Mutating a Minibinder Against a HEPN Domain-Containing Protein

The target is a HEPN domain-containing protein, or possibly one domain of it: MYNFQCMNIEFLKRKSQEFFEEVEVLLKRKKYNLSAFNLEQAIQLWIKYLIGKKIGDWAKTHYLSELVFQLSQAYEKEEILKFFKDNELFFDSLEDAYFTSRCFPKEFTENIVLKLLEKSKEFLKLIKEIIGEDFYEKEFS

The starting minibinder: NEEDERKELWRRILMIMFRFAFRGRKRFRSLDKQLDILIAMMKRVRKGNFDEVEKLEEEFLSNLSPEEREEVLEEIRRQ

Folding the sequences together gives this model.
């Protein structure tokens, strides 16, 4: 669509899918913090991909909430912000997974990660329905 | 054109307001009300109802302390 000068937006999509595929593997290995971290990275990179595809850039932030807000603005879909409002704890928990892997001692449980994964799939389904972008569609390599 | 420019201006203002509401969540725990206002504002901006957007902006600001209000307004003025 739009040409990102020197930016490889398809790399973001591919990487997000790779992170997502690791979530269940890490769950089975009882590596819950790492599983949650991979899930956060999958969602964060997917959102960056979508924003970048639409407007050619994104906010330089590690806060998932700000990226979700920017996504809603880029596509003019207040439904995305409503999903954020209705699921604040989900997005807060994902942000914690990102920062916990760096600095903060929070322990995720299996049940928490499973709930995060379920809600992530709901978010990905919403994005497909209202924006038309399918997270699960693979590029030819 | 002027409508597209006003929409872009409001999108930037809404991002400022959202960032402030997000930071305030950790301090004041009032995010639900602010998000309802922001959702309503996004809808009005999309439809070009800018008079209603300005009214909702005033409602958002009225829920802030004087210090918070001035911080938000200062950042908005830079737009």
């Amino acid at each position: 669509m739009y040409n990102f000068q020197c930016m490889n937006i398809e790399f973001l999509k591919r990487k997000s899918q790779e992170f997502f595929e690791e979530v269940e593997v890490l769950l089975k290995r009882k590596k819950y913090n790492l599983s949650a971290f991979n899930l956060e990275q999958a969602i964060q990179l997917w959102i960056k991909y979508l924003i970048g595809k639409k407007i050619g850039d994104w906010a330089k932030t590690h806060y998932l909430s700000e990226l979700v807000f920017q996504l809603s603005q880029a596509y003019e879909k207040e439904e995305i912000l409503k999903f954020f409002k209705d699921n604040e704890l989900f997005f807060d928990s994902l942000e914690d997974a990102y920062f916990t892997s760096r600095c903060f001692p929070k322990e995720f449980t299996e049940n928490i990660v499973l709930k995060l994964l379920e809600k992530s799939k709901e978010f990905l389904k919403l994005i497909k329905e209202i924006i038309g972008e399918d997270f699960y569609e693979k590029e030819f390599s | 054109n002027e409508e597209d420019e006003r929409k872009e201006l409001w999108r930037r203002i809404l991002m400022i307001m959202f960032r402030f509401a997000f930071r305030g969540r950790k301090r004041f725990r009032s995010l639900d009300k602010q998000l309802d206002i922001l959702i309503a504002m996004m809808k009005r901006v999309r439809k070009g109802n800018f008079d209603e957007v300005e009214k909702l902006e005033e409602e958002f600001l009225s829920n802030l302390s004087p210090e918070e209000r001035e911080e938000v307004l200062e950042e908005i003025r830079r737009q």

All structures here are computed, and every binding outcome is a prediction drawn from them, not a measurement.

Problem 1. Are F18Y, D36E and K43N a predicted upgrade over the starting sequence, our working design?

Solution. No, a large downgrade. Phe18, on the binder's first helix, lies against target Ser65, Glu66, Phe69, Leu81 and Phe84. Tyrosine hydrogen-bonds to Ser65's backbone but leaves Leu81 and Phe84, perhaps because its hydroxyl suits that oily patch poorly. Binder Glu36 still pairs with target Lys85 and binder Asn43 hydrogen-bonds to target Glu78, but binder Arg19 loses its salt bridge to target Glu66.

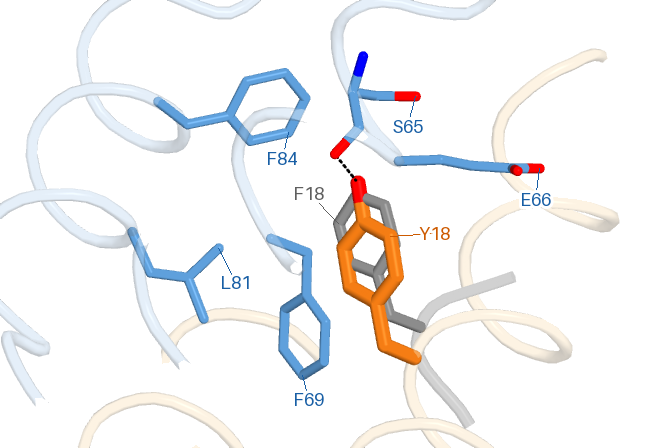
F18Y beside target Ser65, Phe69, Leu81 and Phe84, with the old side chain gray, the new orange and target residues blue. These views use one predicted model apiece and draw its polar contacts as dashes; the description keeps to bonds found in a majority of the models.

Problem 2. How do F22Q, L38I and M42L look for binding?

Solution. Very poor in the prediction. Binder Phe22 originally touches target Ser65. On the second helix, Leu38 grazes target Leu81, and Met42 fits among target Ser72, Gln73, Glu78 and Leu81. Branched leucine may fit worse than flexible methionine, but no reliable complex emerges to show this.

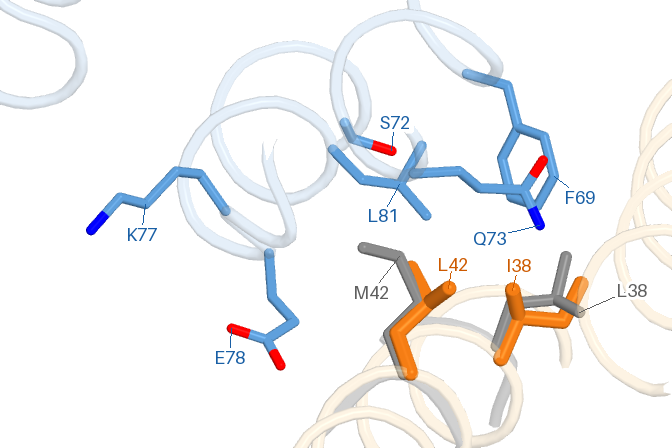
M42L and L38I near target Phe69, Ser72, Glu78 and Leu81.

Problem 3. With F18Y and L31V, would the binder hold the target more firmly?

Solution. No, the modelled hold is far weaker. Binder Tyr18 again trades target Leu81 and Phe84 for a bond to Ser65's backbone. Binder Leu31 rests on target Glu88, which the shorter valine no longer reaches, and binder Arg25 loses its salt bridge to target Asp92.

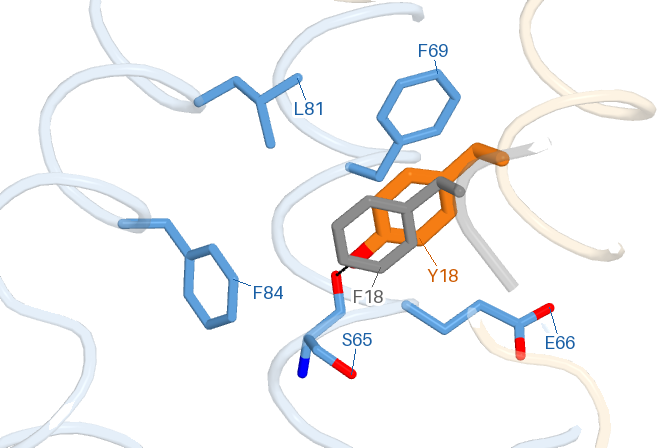
F18Y among target Ser65, Phe69, Leu81 and Phe84.

Problem 4. Do R19E and F22K upgrade the working design?

Solution. No, predicted binding falls sharply. Binder Arg19 pairs with target Glu66, so glutamate there replaces attraction with neighbouring negative charges. Binder Lys22 keeps phenylalanine's contact with target Ser65, adding a hydrogen bond to it and a salt bridge to target Glu95. The repulsion plausibly outweighs these gains.

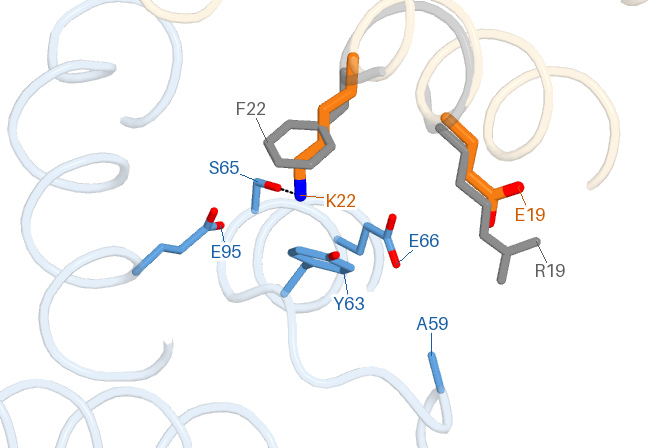
F22K and R19E near target Ser65, Glu66 and Glu95.

Problem 5. What is the outlook for F18L, R19K and E70D?

Solution. Bleak: expected binding deteriorates greatly. Leucine removes the ring at binder position 18, lysine changes the positive group facing target Glu66, and binder Glu70, on the fourth helix, has no lasting target contact to lose. Without a dependable pose, the cause stays open.

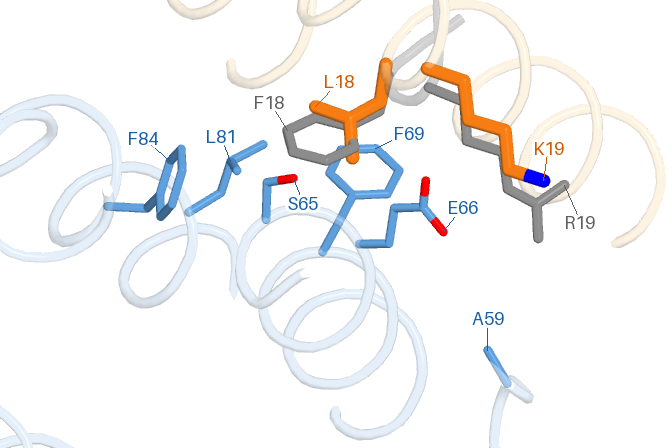
F18L and R19K near target Glu66, Phe69 and Phe84.

Problem 6. Would L14V, F18Y and K43E tighten the grip?

Solution. No, the predicted grip is much looser. Binder Leu14 normally covers target Phe69 and Gln73, and valine is shorter. The hydroxyl returns at binder position 18, while binder Glu43 puts an acid where lysine meets target Glu78. Repulsion is possible, but the placement is too uncertain to tell.

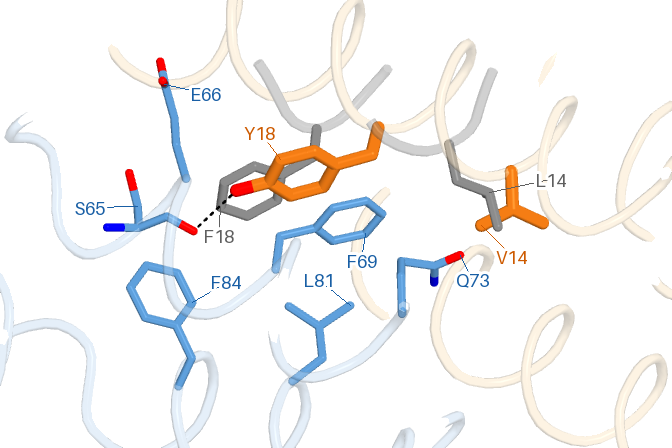
F18Y and L14V near target Phe69, Gln73 and Phe84.

Problem 7. Is pairing F18L with R25K an upgrade?

Solution. No, a computed downgrade. Binder Leu18 retains only target Phe69 from the ring's broad footprint, and binder Lys25 fails to keep arginine's bridge to target Asp92. Binder Met42 also slips off target Leu81. Leucine seems too small to replace the ring, though it does not act alone.

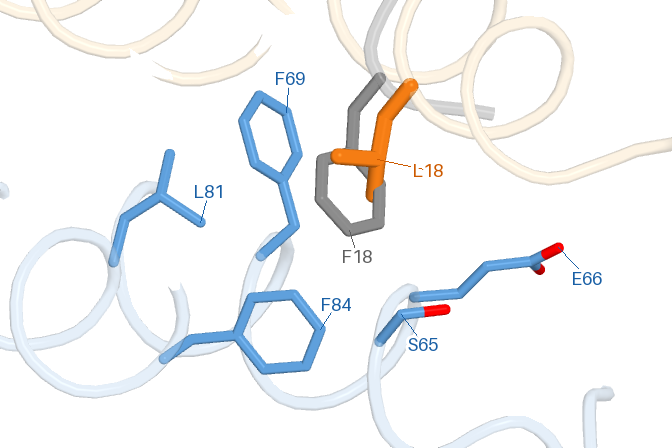
F18L beside target Ser65, Phe69, Leu81 and Phe84.

Problem 8. How do R6H and L14S look?

Solution. Promising: predicted binding improves, and this becomes the working design. Binder position 6 has no persistent target contact as arginine or histidine. Binder Ser14 keeps leucine's contact with target Phe69 but gives up Gln73. Bulk appears dispensable there, yet these contacts do not explain the gain, and neither mutation can be credited separately.

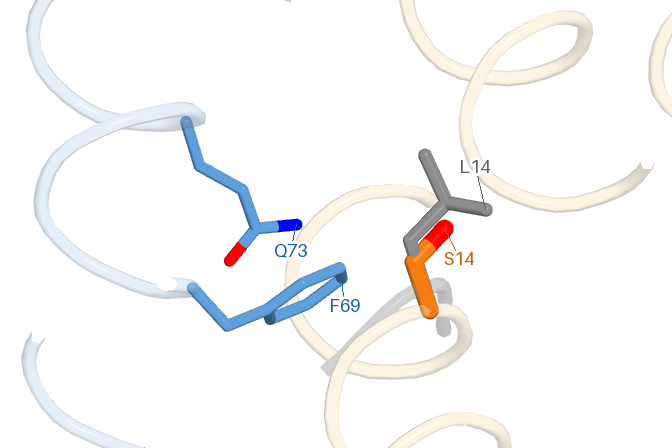
L14S beside target Phe69 and Gln73.

Problem 9. Would R19L and K43M make the binder hold on more firmly?

Solution. No, less firmly in the model. Binder Leu19 still touches target Glu66 but cannot form arginine's salt bridge, and binder Met43 lies against target Glu78 as lysine did. Despite added packing elsewhere, binder Arg11 loses a backbone hydrogen bond with target Gln73. Removing positive charges beside acids is a likely cost.

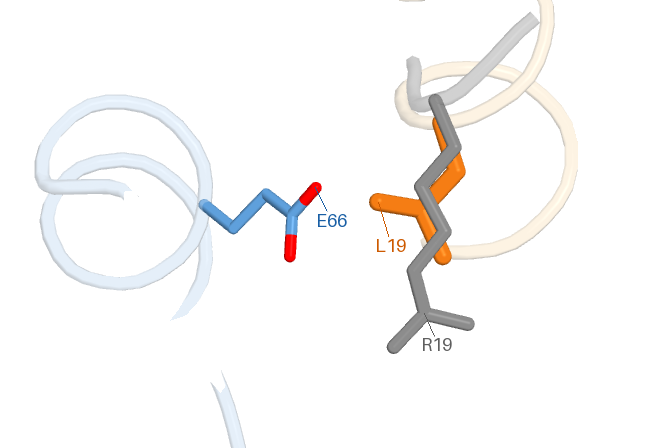
R19L beside target Glu66.

Problem 10. Are M15I and R19Y an upgrade?

Solution. No, a steep predicted downgrade. In the working design, binder Met15 lies across target Phe69 and Gln70. Isoleucine is stiffer and less comfortable in a helix, and tyrosine at binder position 19 offers target Glu66 no counter-charge. Either could matter, but the model finds no convincing arrangement.

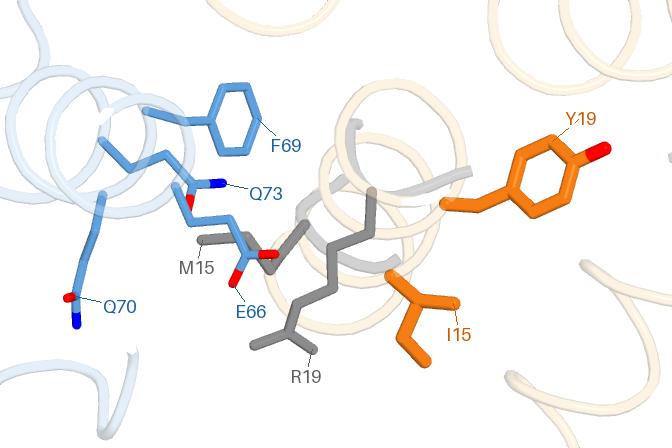
M15I and R19Y, overlaid on the earlier pose, near target Glu66, Phe69 and Gln70.

Problem 11. What are the prospects for D32A, D36N and I39V?

Solution. Very poor; computed binding drops heavily. Binder Ala32 removes an acid near target Glu88 but also loses contact with target Lys85. Neutral Asn36 on the binder only brushes Lys85, ending aspartate's salt bridge. Binder Val39 keeps target Glu78 but loses isoleucine's reach to Leu81 and Lys82. Binder Lys43 and Arg46 gain salt bridges, apparently too little compensation as binder Arg11 leaves target Gln73 and Glu76.

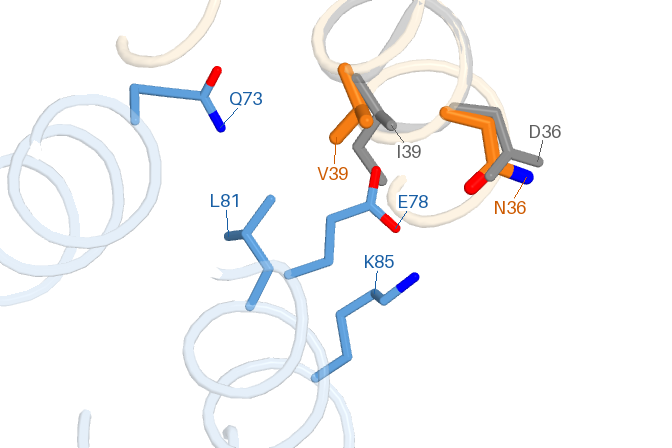
I39V and D36N near target Glu78, Leu81 and Lys85, with the old binder overlaid on the new pose.

Problem 12. With R11S, F18V and K43Y, would the hold be firmer?

Solution. No, it is predicted to be far weaker. Serine has neither the length nor the charge with which binder Arg11 engages target Gln73 and Glu76. Valine strips away the ring at binder position 18, and tyrosine replaces the lysine beside target Glu78. No trustworthy pose separates these effects.

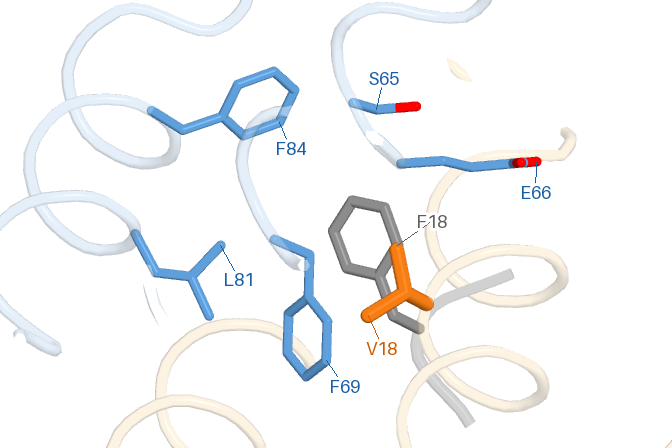
F18V near target Ser65, Phe69 and Phe84.

Problem 13. Do R25K and I39V amount to an upgrade?

Solution. No, a major downgrade in the prediction. Binder Lys25 merely skims target Glu88 and Asp92, without arginine's salt bridge. Binder Val39 keeps target Glu78 and Leu81 but misses Lys82, and binder Asp32 leaves target Lys85. Both mutations preserve chemical character while shortening the side chain, which may loosen the fit.

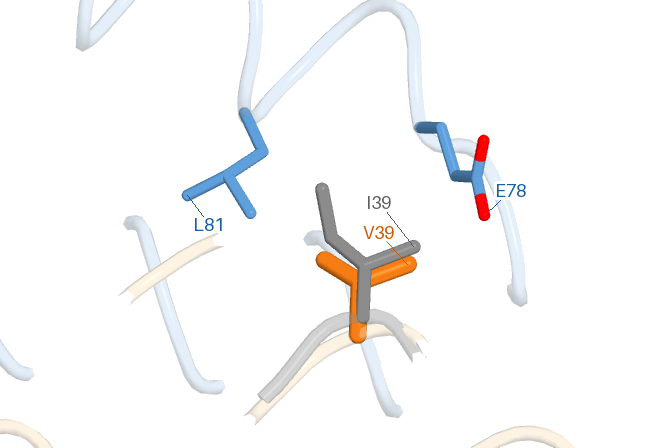
I39V near target Glu78 and Leu81, with the old binder overlaid on the new pose.

Problem 14. How does binding look with R25K, L38Y and R46H?

Solution. Much worse, as modelled. Besides altering the partner of target Asp92, this trial puts a large ring where binder Leu38 now touches target Phe69. Binder Arg46 lies on target Glu76 and pairs with Glu78, a role ill suited to short, mostly neutral histidine. These are only suspects, since the pose is unresolved.

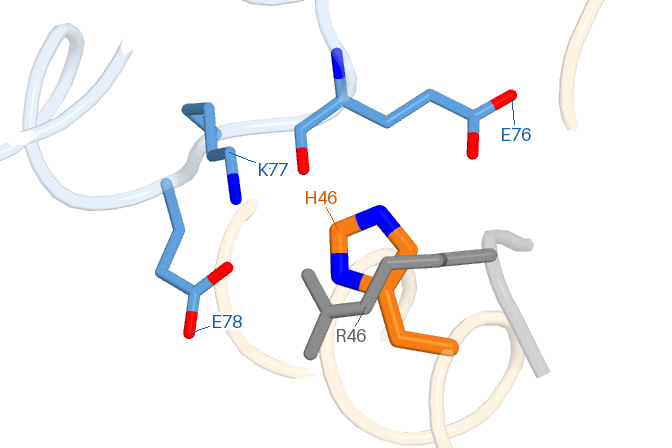
R46H near target Glu76, Lys77 and Glu78.

Problem 15. Would F18Y and M42L secure the target more firmly?

Solution. No, far less firmly by prediction. Binder Tyr18 hydrogen-bonds to target Ser65 but loses Phe84, while binder Leu42 gains target Gln73 and loses methionine's contact with Leu81. Binder Phe22 leaves target Phe84 too. Polar contacts seem a poor exchange for covering these hydrophobic residues.

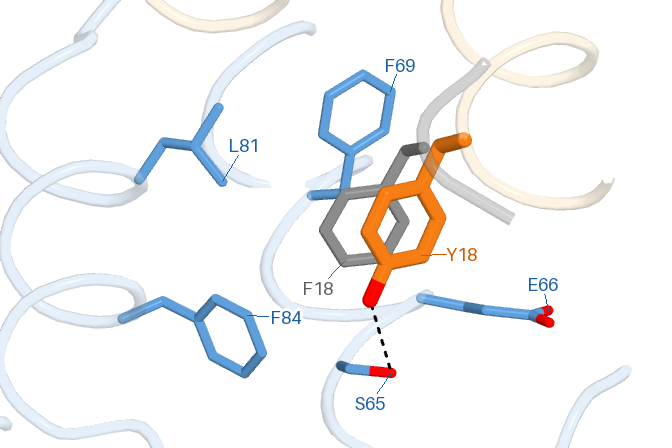
F18Y beside target Ser65, Phe69 and Phe84.

Problem 16. Are D36Y and L38F an upgrade?

Solution. No, expected binding declines severely. Tyrosine at binder position 36 cannot make aspartate's salt bridge to target Lys85, and phenylalanine at binder position 38 may crowd target Phe69. The complex is too uncertain to confirm either reading.

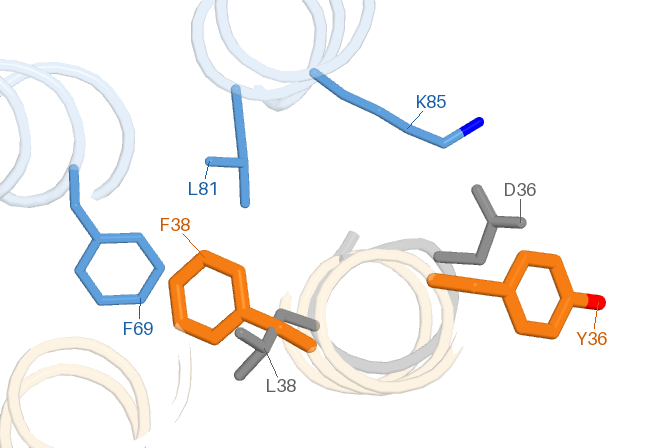
D36Y and L38F, overlaid on the earlier pose, near target Phe69, Leu81 and Lys85.

Problem 17. How do F22L, R25K and L31Y look for binding?

Solution. Favorable: predicted binding improves, and all three mutations enter the working design. Binder Leu22 keeps target Ser65 but releases Phe84. Binder Lys25 this time preserves the bridge to target Asp92, binder Tyr31 rests on target Glu88 as leucine did, and binder Met42 gains target Phe69. Tyrosine may offer Glu88 a broader surface, but the contacts only partly explain the gain. Since R25K also appears in losing trials, its company evidently matters.

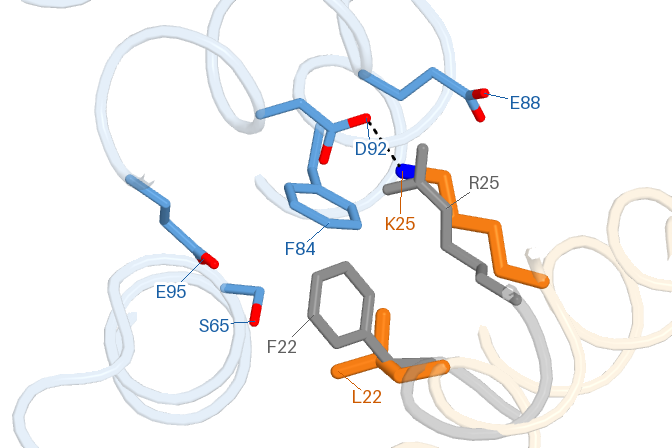
F22L and R25K near target Ser65, Phe84 and Asp92.

Problem 18. With R11F, Y31N and M42V, would the binder hold tighter?

Solution. No, the computed hold weakens. Binder Phe11 touches target Gln70 and Gln73 but forfeits arginine's bridge to Glu76 and the backbone hydrogen bond. Binder Asn31 swaps packing on target Glu88 for a hydrogen bond. Binder Val42 meets target Glu76 and Glu78 while abandoning Phe69, Ser72 and Leu81. New hydrogen bonds from binder Ser14 and Arg46 apparently cannot offset these losses.

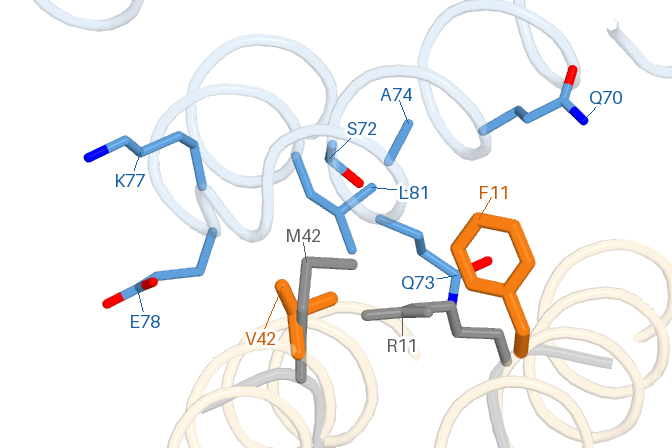
M42V and R11F near target Gln70, Gln73, Glu78 and Leu81.

Problem 19. Do R11H, D36S and L38F upgrade the working design?

Solution. No, they are a large predicted downgrade. Binder His11 and Ser36 remove the charges that pair with target Glu76 and Lys85, and binder Phe38 adds bulk where leucine just reaches target Leu81. No credible pose shows which matters most.

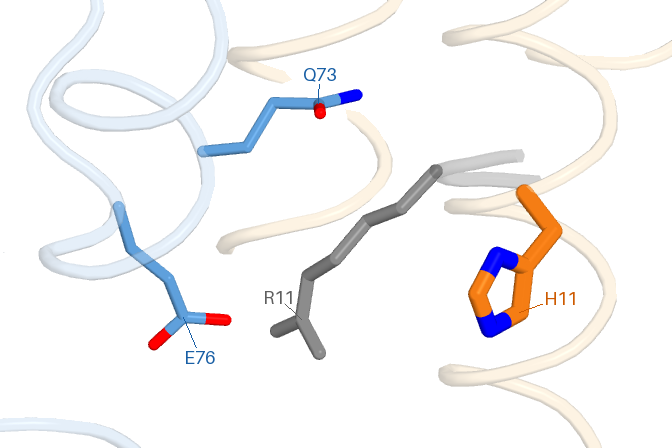
R11H, overlaid on the earlier pose, near target Gln73 and Glu76.

The best design overall is that of trial 17, carrying R6H, L14S, F22L, R25K and L31Y. It has a confidently modelled interface and is predicted to bind far better than the start: NEEDEHKELWRRISMIMFRFALRGKKRFRSYDKQLDILIAMMKRVRKGNFDEVEKLEEEFLSNLSPEEREEVLEEIRRQ

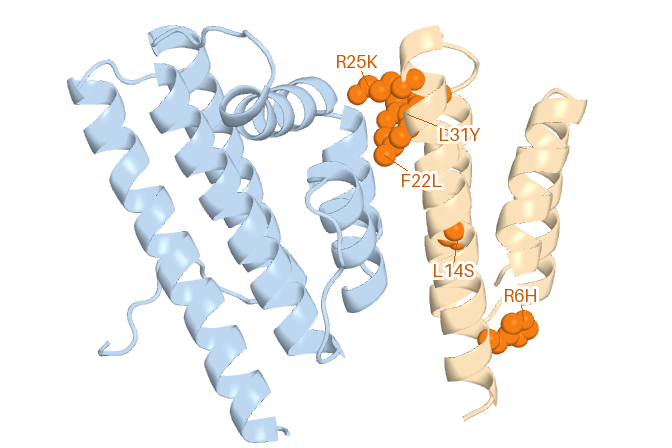
The final complex, target pale blue and binder pale orange, with side chains changed from the start as orange spheres.

What, then, does this target want? Mutations always came in groups, so each preference is an inference. The predictions favor hydrophobic cover for target Phe69, Leu81 and Phe84, supplied by binder Met15, Phe18, Ile39 and Met42. Phenylalanine at binder position 18 has the strongest support, since every variant with tyrosine, leucine or valine there fares worse. They also favor leaving binder Leu38 alone, although its direct contact is slight.

Around this core, the predictions favor complementary charges: binder Arg11 with target Glu76, which binder Lys7 also reaches in the final model; binder Arg19 with target Glu66; binder Arg46, with Lys43 nearby, at target Glu78; binder arginine or lysine at position 25 with target Asp92; and binder Asp36 with target Lys85. There is room for a small serine at binder position 14, leucine at 22 and tyrosine at 31.

The predictions argue against facing the target's acids with more acid, neutralizing salt bridges, shortening binder Ile39 or Met42, putting rings at binder position 38, and giving up hydrophobic packing for a new hydrogen bond.